A lysine at the start of a helix is the most distinctive residue of this site on human calcium homeostasis endoplasmic reticulum protein (CHERP). The binder, an antibody Fv, meets it with acidic and aromatic side chains. All structures and effects on binding described here are computed, not measured.

Target: ETQLDMNEFDNLLQPIIDTCTKDAISAGKNWMFSNAKSPPHCELMAGHLRNRITADGAHFELRLHLIYLINDVLHHCQRKQARELLAALQKVVVPIYCTSFLAVEEDKQQKIARLLQLWEKNGYFDDSIIQQLQSPALGLG

Starting Fv: VH: EVQLVQSGAEVKKPGESLRISCKGSGYTFTTYAIHWVRQAPGQGLEWMGAINPSGGTTGYNQKFKGRVTISADKSISTAYLQWSSLKASDTAMYYCAREYWQGVMEYFDYWGQGTLVTVSS VL: AIQLTQSPSSLSASVGDRVTITCSATEQVSYLYWYLQKPGQSPQLLIYDESNRATGVPDRFSGSGSGTDFTLKISRVEAEDVGVYYCQQWDAYPLTFGQGTKVEIK

In silico complex, binder last:
């Protein structure tokens, strides 16, 4: 059915995880757009990010830096009207955000909450998703 | 303290070459992009392009592509803007600015003092 | 490229006046900034992400708006607020500024 080079994806994700430069984010985003060929392709990429971010033992910087990638992808989906990739990310954003928020204390939670403020302002998600993000324990529930 | 210090004012004639500089201090130079913004006399701000000093990657406003070269020497924490052949229309104040970026926030947080370039016969 | 148009192009205000500057974009913008260039100085950041004040910026400055229409307000203008105000977008390259709004204090 659907094939993606997940080794190539992970090779692009690793610099984002390690150093999180703007160039590394851009390379990961460009790869995702180049491979956003169908709804199943988009769902595979989004699911991979969810799996990496929500994995037991994922450290905070991994989670935060990959959420920064997701934020950049959401922005460009809206500008390019890339509805299939946006829809795939909408399906996984609740576990991604809520797991990451609940795993840390207030100062790191503020960094993650800043993303919710941007996502709400920019209209990436409907009210149902936003309500779940605003109540993280219920969102995982 | 973060500072961007630019080279001094220049008076040039059309056809001459010129390289102006922007030296960063008080931070790790290679972790922030440097942008160039021009302001012609009595006019507004106009973005010219940028460089990421770590890898040397540049981006240009199409209006200036081929007219200027943006470069950096990371061993001395300095970015450059260079013309091979100046025109009278290049008369302007030129600012360098540091791009603050942290995942979801980006803006110009520090600016150089400006370099006035006057090109006249 | 995303064009930004400011209104008014210039204004003259008395100390204590309320000043409003608008910025209209030719397409939707999520990352909108305001800068002030005081006479003889480099630009300085006032507002990031439409509504957040930069460090050290007085609370008389506020920003608002979304989509294509944005506003900068000075609730009670002071003599030190003289200069040219610019909106700027970071949604797409090339980065663009509005044409500027010159504020004079009489």
């Amino acid at each position: 059915e659907t094939q993606l080079d997940m080794n190539e994806f992970d090779n692009l994700l690793q610099p984002i995880i390690d150093t999180c430069t703007k160039d590394a984010i851009s390379a990961g985003k460009n790869w995702m757009f180049s491979n956003a060929k169908s709804p199943p392709h988009c769902e595979l990429m989004a699911g991979h990010l969810r799996n990496r971010i929500t994995a037991d033992g994922a450290h905070f910087e991994l989670r935060l830096h990959l959420i920064y990638l997701i934020n950049d992808v959401l922005h460009h989906c809206q500008r390019k009207q890339a509805r299939e990739l946006l829809a795939a990310l909408q399906k996984v954003v609740v576990p991604i955000y809520c797991t990451s928020f609940l795993a840390v204390e207030e100062d790191k939670q503020q960094k993650i909450a800043r993303l919710l403020q941007l996502w709400e302002k920019n209209g990436y998600f409907d009210d149902s998703i936003i309500q779940q993000l605003q109540s993280p324990a219920l969102g995982l529930g | 303290e973060v500072q961007l210090v630019q080279s001094g004012a220049e008076v040039k004639k059309p056809g001459e070459s010129l390289r102006i500089s922007c030296k960063g201090s008080g931070y790790t130079f290679t972790t922030y992009a440097i942008h160039w913004v021009r302001q012609a006399p009595g006019q507004g701000l106009e973005w010219m392009g940028a460089i990421n000093p770590s890898g040397g990657t540049t981006g240009y406003n199409q209006k200036f592509k081929g007219r200027v070269t943006i470069s950096a020497d990371k061993s001395i924490s300095t970015a450059y803007l260079q013309w091979s052949s100046l025109k009278a229309s290049d008369t302007a104040m030129y600012y360098c600015a540091r791009e603050y970026w942290q995942g979801v926030m980006e803006y110009f947080d520090y600016w150089g003092q400006g370099t006035l370039v006057t090109v006249s016969s | 490229a995303i064009q930004l148009t400011q209104s008014p192009s210039s204004l003259s205000a008395s100390v204590g006046d309320r000043v409003t500057i608008t910025c209209s974009a030719t397409e939707q913008v999520s990352y909108l900034y305001w800068y002030l260039q005081k006479p003889g100085q480099s630009p300085q950041l006032l507002i990031y992400d439409e509504s957040n004040r930069a460090t050290g910026v007085p609370d008389r400055f506020s920003g608002s708006g979304s989509g294509t229409d944005f506003t900068l307000k000075i609730s009670r203008v002071e003599a030190e607020d003289v200069g040219v105000y610019y909106c700027q977008q970071w949604d797409a390259y090339p980065l663009t500024f509005g044409q500027g709004t010159k504020v004079e204090i009489k």

Numbering is sequential along each chain. H: and L: mark the antibody's heavy and light chains, and unprefixed residues belong to CHERP. Each design is compared with the reference, the best so far, which is initially the starting Fv.

The first design changes H:Glu99 to Phe and H:Trp101 to Tyr, and predicted binding is far weaker. In the reference these CDR-H3 residues converge on Lys22: the glutamate forms a salt bridge with it, while the indole lies against Cys20, Thr21, Lys22 and Ile25. The edited Fv cannot be placed reliably, so its contacts are unknown, and neither edit can be blamed alone.

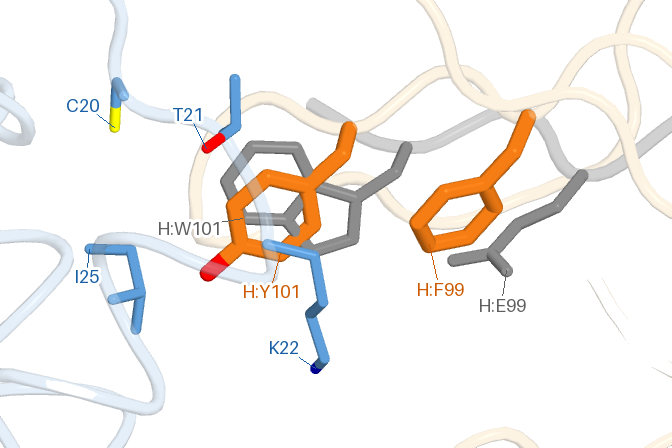
H:Glu99 to Phe and H:Trp101 to Tyr beside Cys20, Thr21, Lys22 and Ile25, with old side chains gray, new ones orange and target residues blue. Only one of the repeated predictions is pictured each time, with dashes for its possible hydrogen bonds; only those that persist from model to model count as bonds in the text.

Changing H:Glu99 to Asn together with H:Trp101 to Val is also expected to reduce affinity sharply. Again no trustworthy pose emerges. Both pairs remove a negative charge beside Lys22 and shrink the side chain covering it, which may be their shared problem.

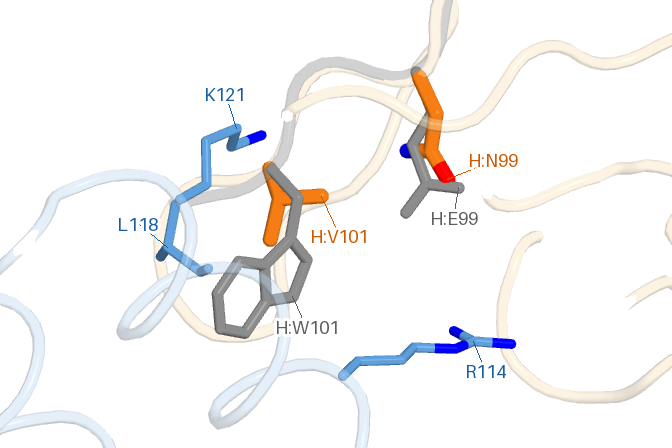
H:Glu99 to Asn and H:Trp101 to Val, with the old binder overlaid on the new pose near Arg114, Leu118 and Lys121.

With H:Val104 to Tyr and L:Asp91 to Thr, predicted binding is weaker. The CDR-H3 valine sits among Tyr68, Asn71, Leu115 and Leu118, and tyrosine keeps all of these but Asn71. In CDR-L3, the aspartate rests against His75, makes a backbone hydrogen bond to it and pairs with Arg79, whereas threonine only grazes them. Other light-chain contacts shift too, with L:Asp49 trading Arg114 for Lys121. Either the added bulk or the lost charge could be responsible.

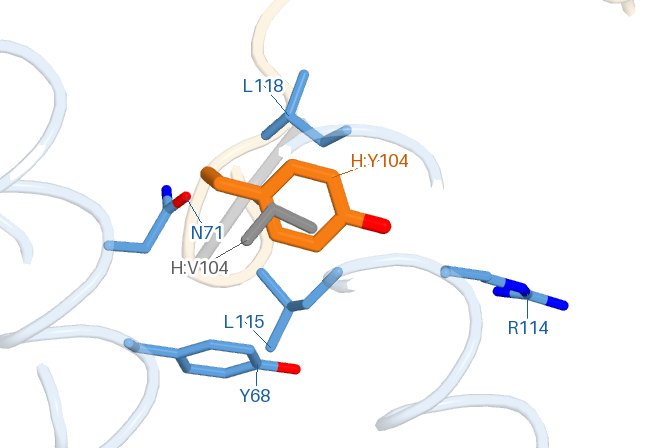
H:Val104 to Tyr among Tyr68, Asn71, Arg114, Leu115 and Leu118.

Combining H:Glu99 to Asp with H:Gln102 to Glu is expected to enhance affinity slightly. The shorter acid keeps the salt bridge to Lys22, and H:Glu106 now packs against that lysine too. H:Glu102 hydrogen bonds to Tyr68, which the glutamine hardly reaches. The small gain cannot be assigned to either edit, and both pass into the new reference.

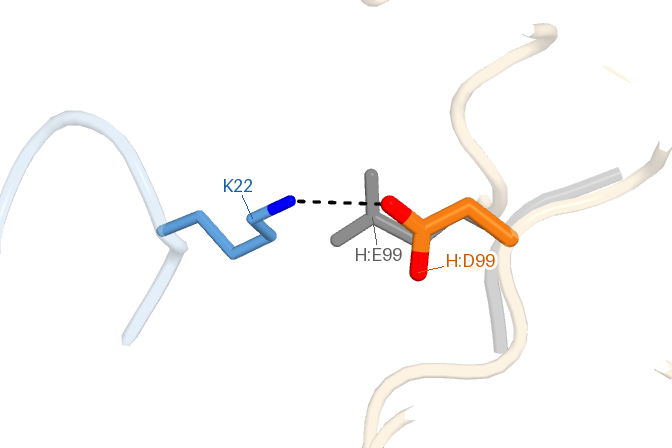
H:Glu99 to Asp next to Lys22.

H:Trp101 to Tyr, on its own, leaves predicted binding about the same. The smaller ring holds Thr21 and Lys22 but gives up Cys20. CDR-H2 gains contacts with Asp23, while the bond from H:Glu102 to Tyr68 disappears. This tolerance suggests that the phenylalanine was the costlier edit in the first design, although the background differs. The reference keeps tryptophan.

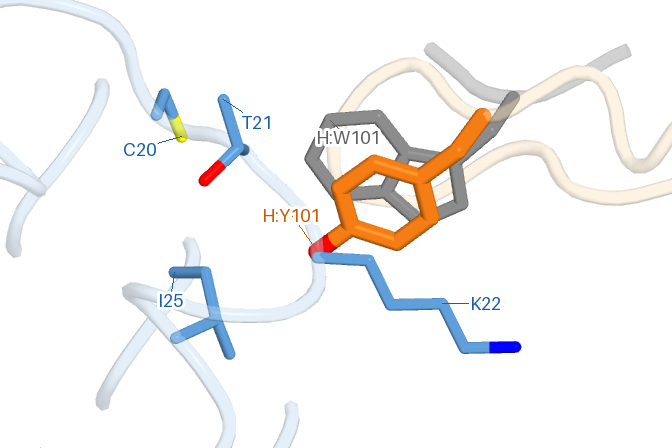
H:Trp101 to Tyr with Cys20, Thr21, Lys22 and Ile25.

The edit H:Ala33 to Gly makes no appreciable difference to predicted binding. Neither residue at this CDR-H1 position touches the target consistently, so the methyl group seems to contribute little. Contacts elsewhere are both gained and lost, and the reference stands.

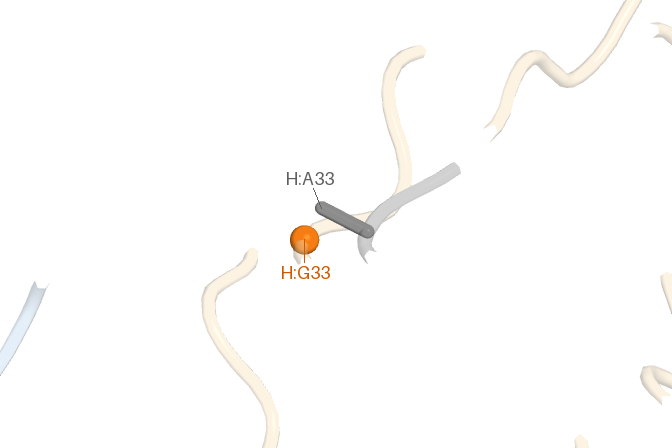
H:Ala33 to Gly, with no target residue near enough to draw.

When the edit is H:Ala33 to Tyr, predicted binding is far stronger. The tyrosine reaches surface that alanine cannot, packing against Lys22 and Asp23 and hydrogen bonding to Asp23. An aromatic ring suits the aliphatic stem of a lysine, and a hydroxyl makes a good partner for an aspartate. Nothing else changes at the interface, so these contacts probably account for the gain. This design becomes the reference.

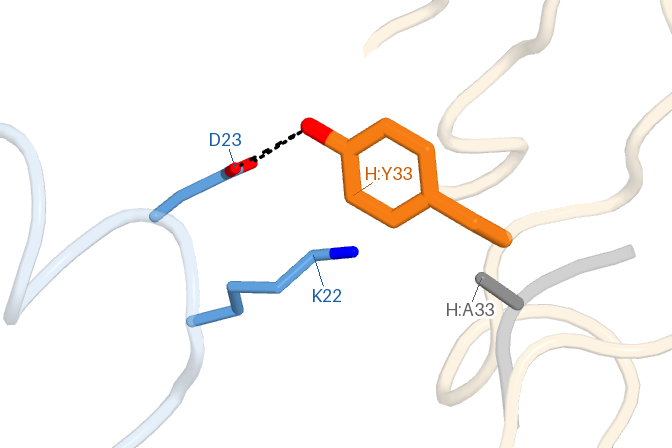
H:Ala33 to Tyr beside Lys22 and Asp23.

Taking H:Tyr33 to Gln is expected to reduce affinity greatly. Glutamine still hydrogen bonds to Asp23, but its packing against Lys22 and Asp23 is gone. Some distant contacts rearrange as well, including H:Val104 parting from Leu118. The simplest inference is that a hydrogen bond is not enough here, and that the ring supplies much of the benefit.

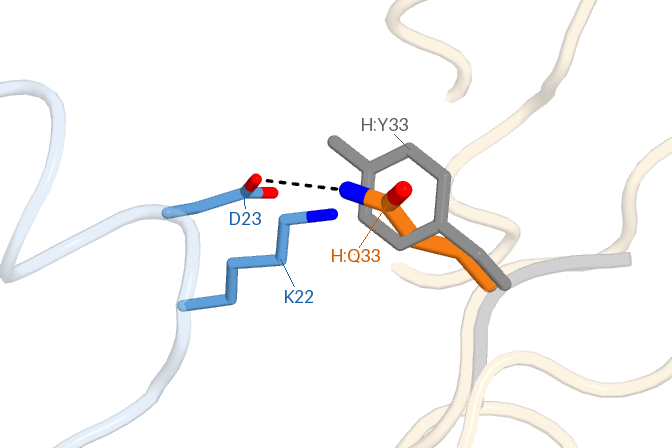
H:Tyr33 to Gln beside Lys22 and Asp23.

In CDR-L1, L:Ser30 to Gln leaves predicted binding essentially unchanged. Serine makes a backbone hydrogen bond to Lys121 and a hydrogen bond to Asn122. Glutamine keeps the former, bonds to His75, Gln78 and Tyr124, and lies against His75, Asn122 and Tyr124. Meanwhile L:Gln28 loses its bond to Gln78, and L:Glu50 its packing against Lys121. These losses, or the cost of ordering a long side chain, may cancel the gains. The edit is not retained.

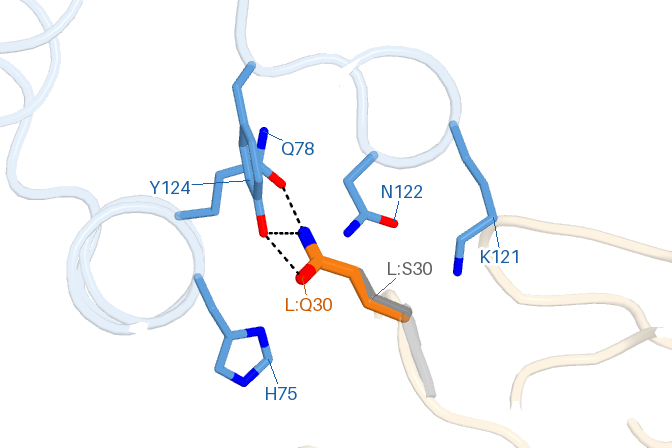
L:Ser30 to Gln among His75, Gln78, Lys121, Asn122 and Tyr124.

With L:Ser30 to Asn, predicted binding is stronger. Asparagine preserves the backbone bond to Lys121, rests against Asn122 and takes over from L:Gln28 in bonding to Gln78. Next door, L:Tyr31 gains a hydrogen bond to Asn122. The shorter amide may fit this polar patch with less strain than glutamine, even though it touches less of it. L:Asn30 joins the reference.

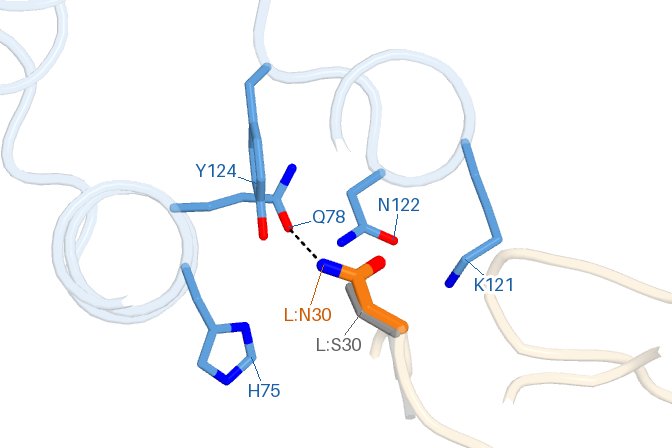
L:Ser30 to Asn among His75, Gln78, Lys121, Asn122 and Tyr124.

Changing L:Tyr31 to Leu is expected to reduce affinity. The tyrosine lies against His75 and hydrogen bonds to Asn122, while leucine scarcely meets the histidine and has no polar group for the asparagine. Hydrophobic bulk alone apparently cannot replace a flat ring with a hydroxyl at its tip, so tyrosine stays.

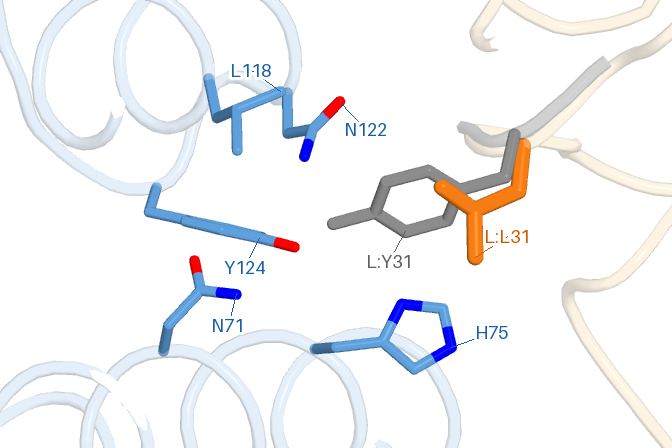
L:Tyr31 to Leu with Asn71, His75, Leu118, Asn122 and Tyr124.

The framework edit L:Tyr48 to Arg gives weaker predicted binding. The tyrosine only brushes Arg114, and the arginine finds no lasting partner. In CDR-L1, L:Gln28 and L:Asn30 gain hydrogen bonds while L:Tyr31 loses its bond to Asn122. The contacts do not clearly explain the result, though a positive charge near Arg114 could be unfavorable. The reference is unchanged.

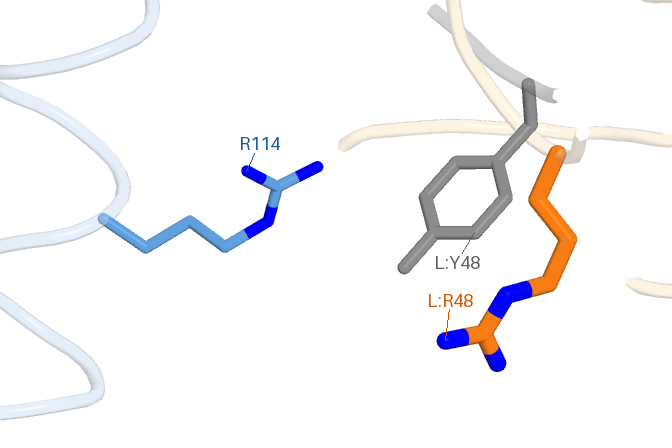
L:Tyr48 to Arg near Arg114.

Back in CDR-H3, H:Gly103 to Lys is expected to reduce affinity by a wide margin. The glycine makes only glancing contact with Tyr68, and the lysine design has no dependable pose to inspect. Perhaps the loop needs a backbone shape that glycine allows, or there is no room for a long, charged side chain.

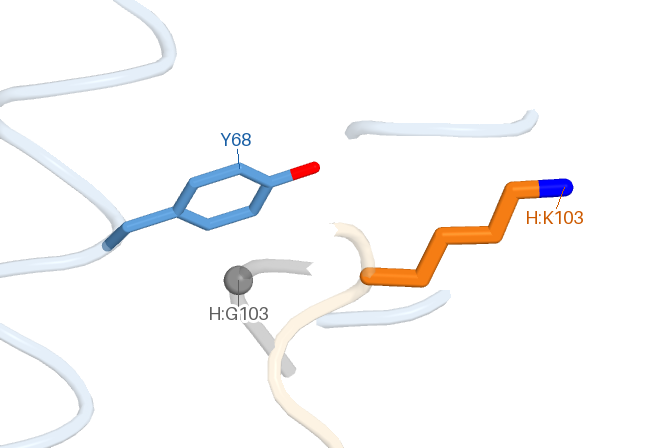
H:Gly103 to Lys near Tyr68.

For H:Trp101 to Met, predicted binding is much weaker. The indole spans Cys20, Thr21, Lys22 and Ile25 in the reference, but with methionine the placement of the Fv becomes uncertain. Since tyrosine is tolerated here in an earlier reference, the position probably needs a rigid aromatic face, which a flexible hydrophobic chain cannot provide.

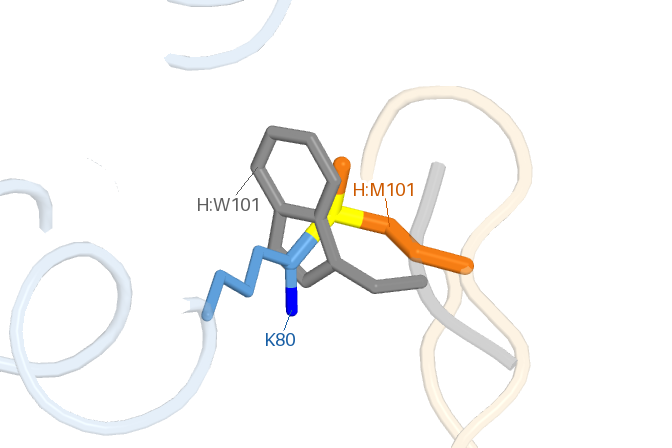
H:Trp101 to Met, with the old binder overlaid on the new pose near Lys80.

The best design overall carries H:Ala33 to Tyr, H:Glu99 to Asp, H:Gln102 to Glu and L:Ser30 to Asn. Its predicted binding is far stronger than that of the starting Fv, and its interface is modelled with confidence.

Final Fv: VH: EVQLVQSGAEVKKPGESLRISCKGSGYTFTTYYIHWVRQAPGQGLEWMGAINPSGGTTGYNQKFKGRVTISADKSISTAYLQWSSLKASDTAMYYCARDYWEGVMEYFDYWGQGTLVTVSS VL: AIQLTQSPSSLSASVGDRVTITCSATEQVNYLYWYLQKPGQSPQLLIYDESNRATGVPDRFSGSGSGTDFTLKISRVEAEDVGVYYCQQWDAYPLTFGQGTKVEIK

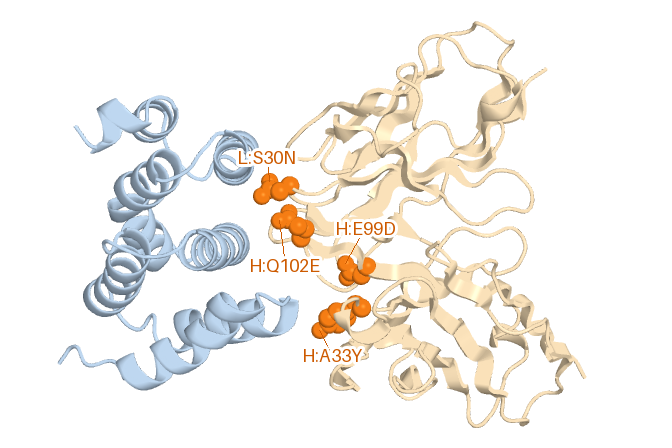
The whole final complex, with CHERP pale blue, the Fv pale orange and the side chains that differ from the start as orange spheres.

The predictions favor a binder that surrounds Lys22 with acids and aromatic rings. H:Asp99 and H:Glu106 supply the salt bridges, and H:Trp101 covers Cys20, Thr21, Lys22 and Ile25, with tyrosine an acceptable substitute. H:Tyr33, which brings the largest predicted gain, packs against the lysine and hydrogen bonds to Asp23. Further along CDR-H3, the compact H:Val104 occupies the largely hydrophobic patch around Tyr68, Leu115 and Leu118, although it is never varied alone.

On the light chain, the predictions favor a short amide, L:Asn30, for Gln78 and Asn122, and a hydroxyl-bearing ring, L:Tyr31, for His75 and Asn122. L:Glu27, L:Asp49 and L:Glu50 pair with Arg79, Arg114 and Lys121 respectively, and L:Asp91 lies against His75 and Arg79. The predictions argue against giving up the rings of H:Tyr33, H:Trp101 or L:Tyr31, against basic residues in place of H:Gly103 or L:Tyr48 and, less certainly, against removing the charge of H:Asp99. Extra contacts alone, as with L:Gln30, need not make predicted binding stronger.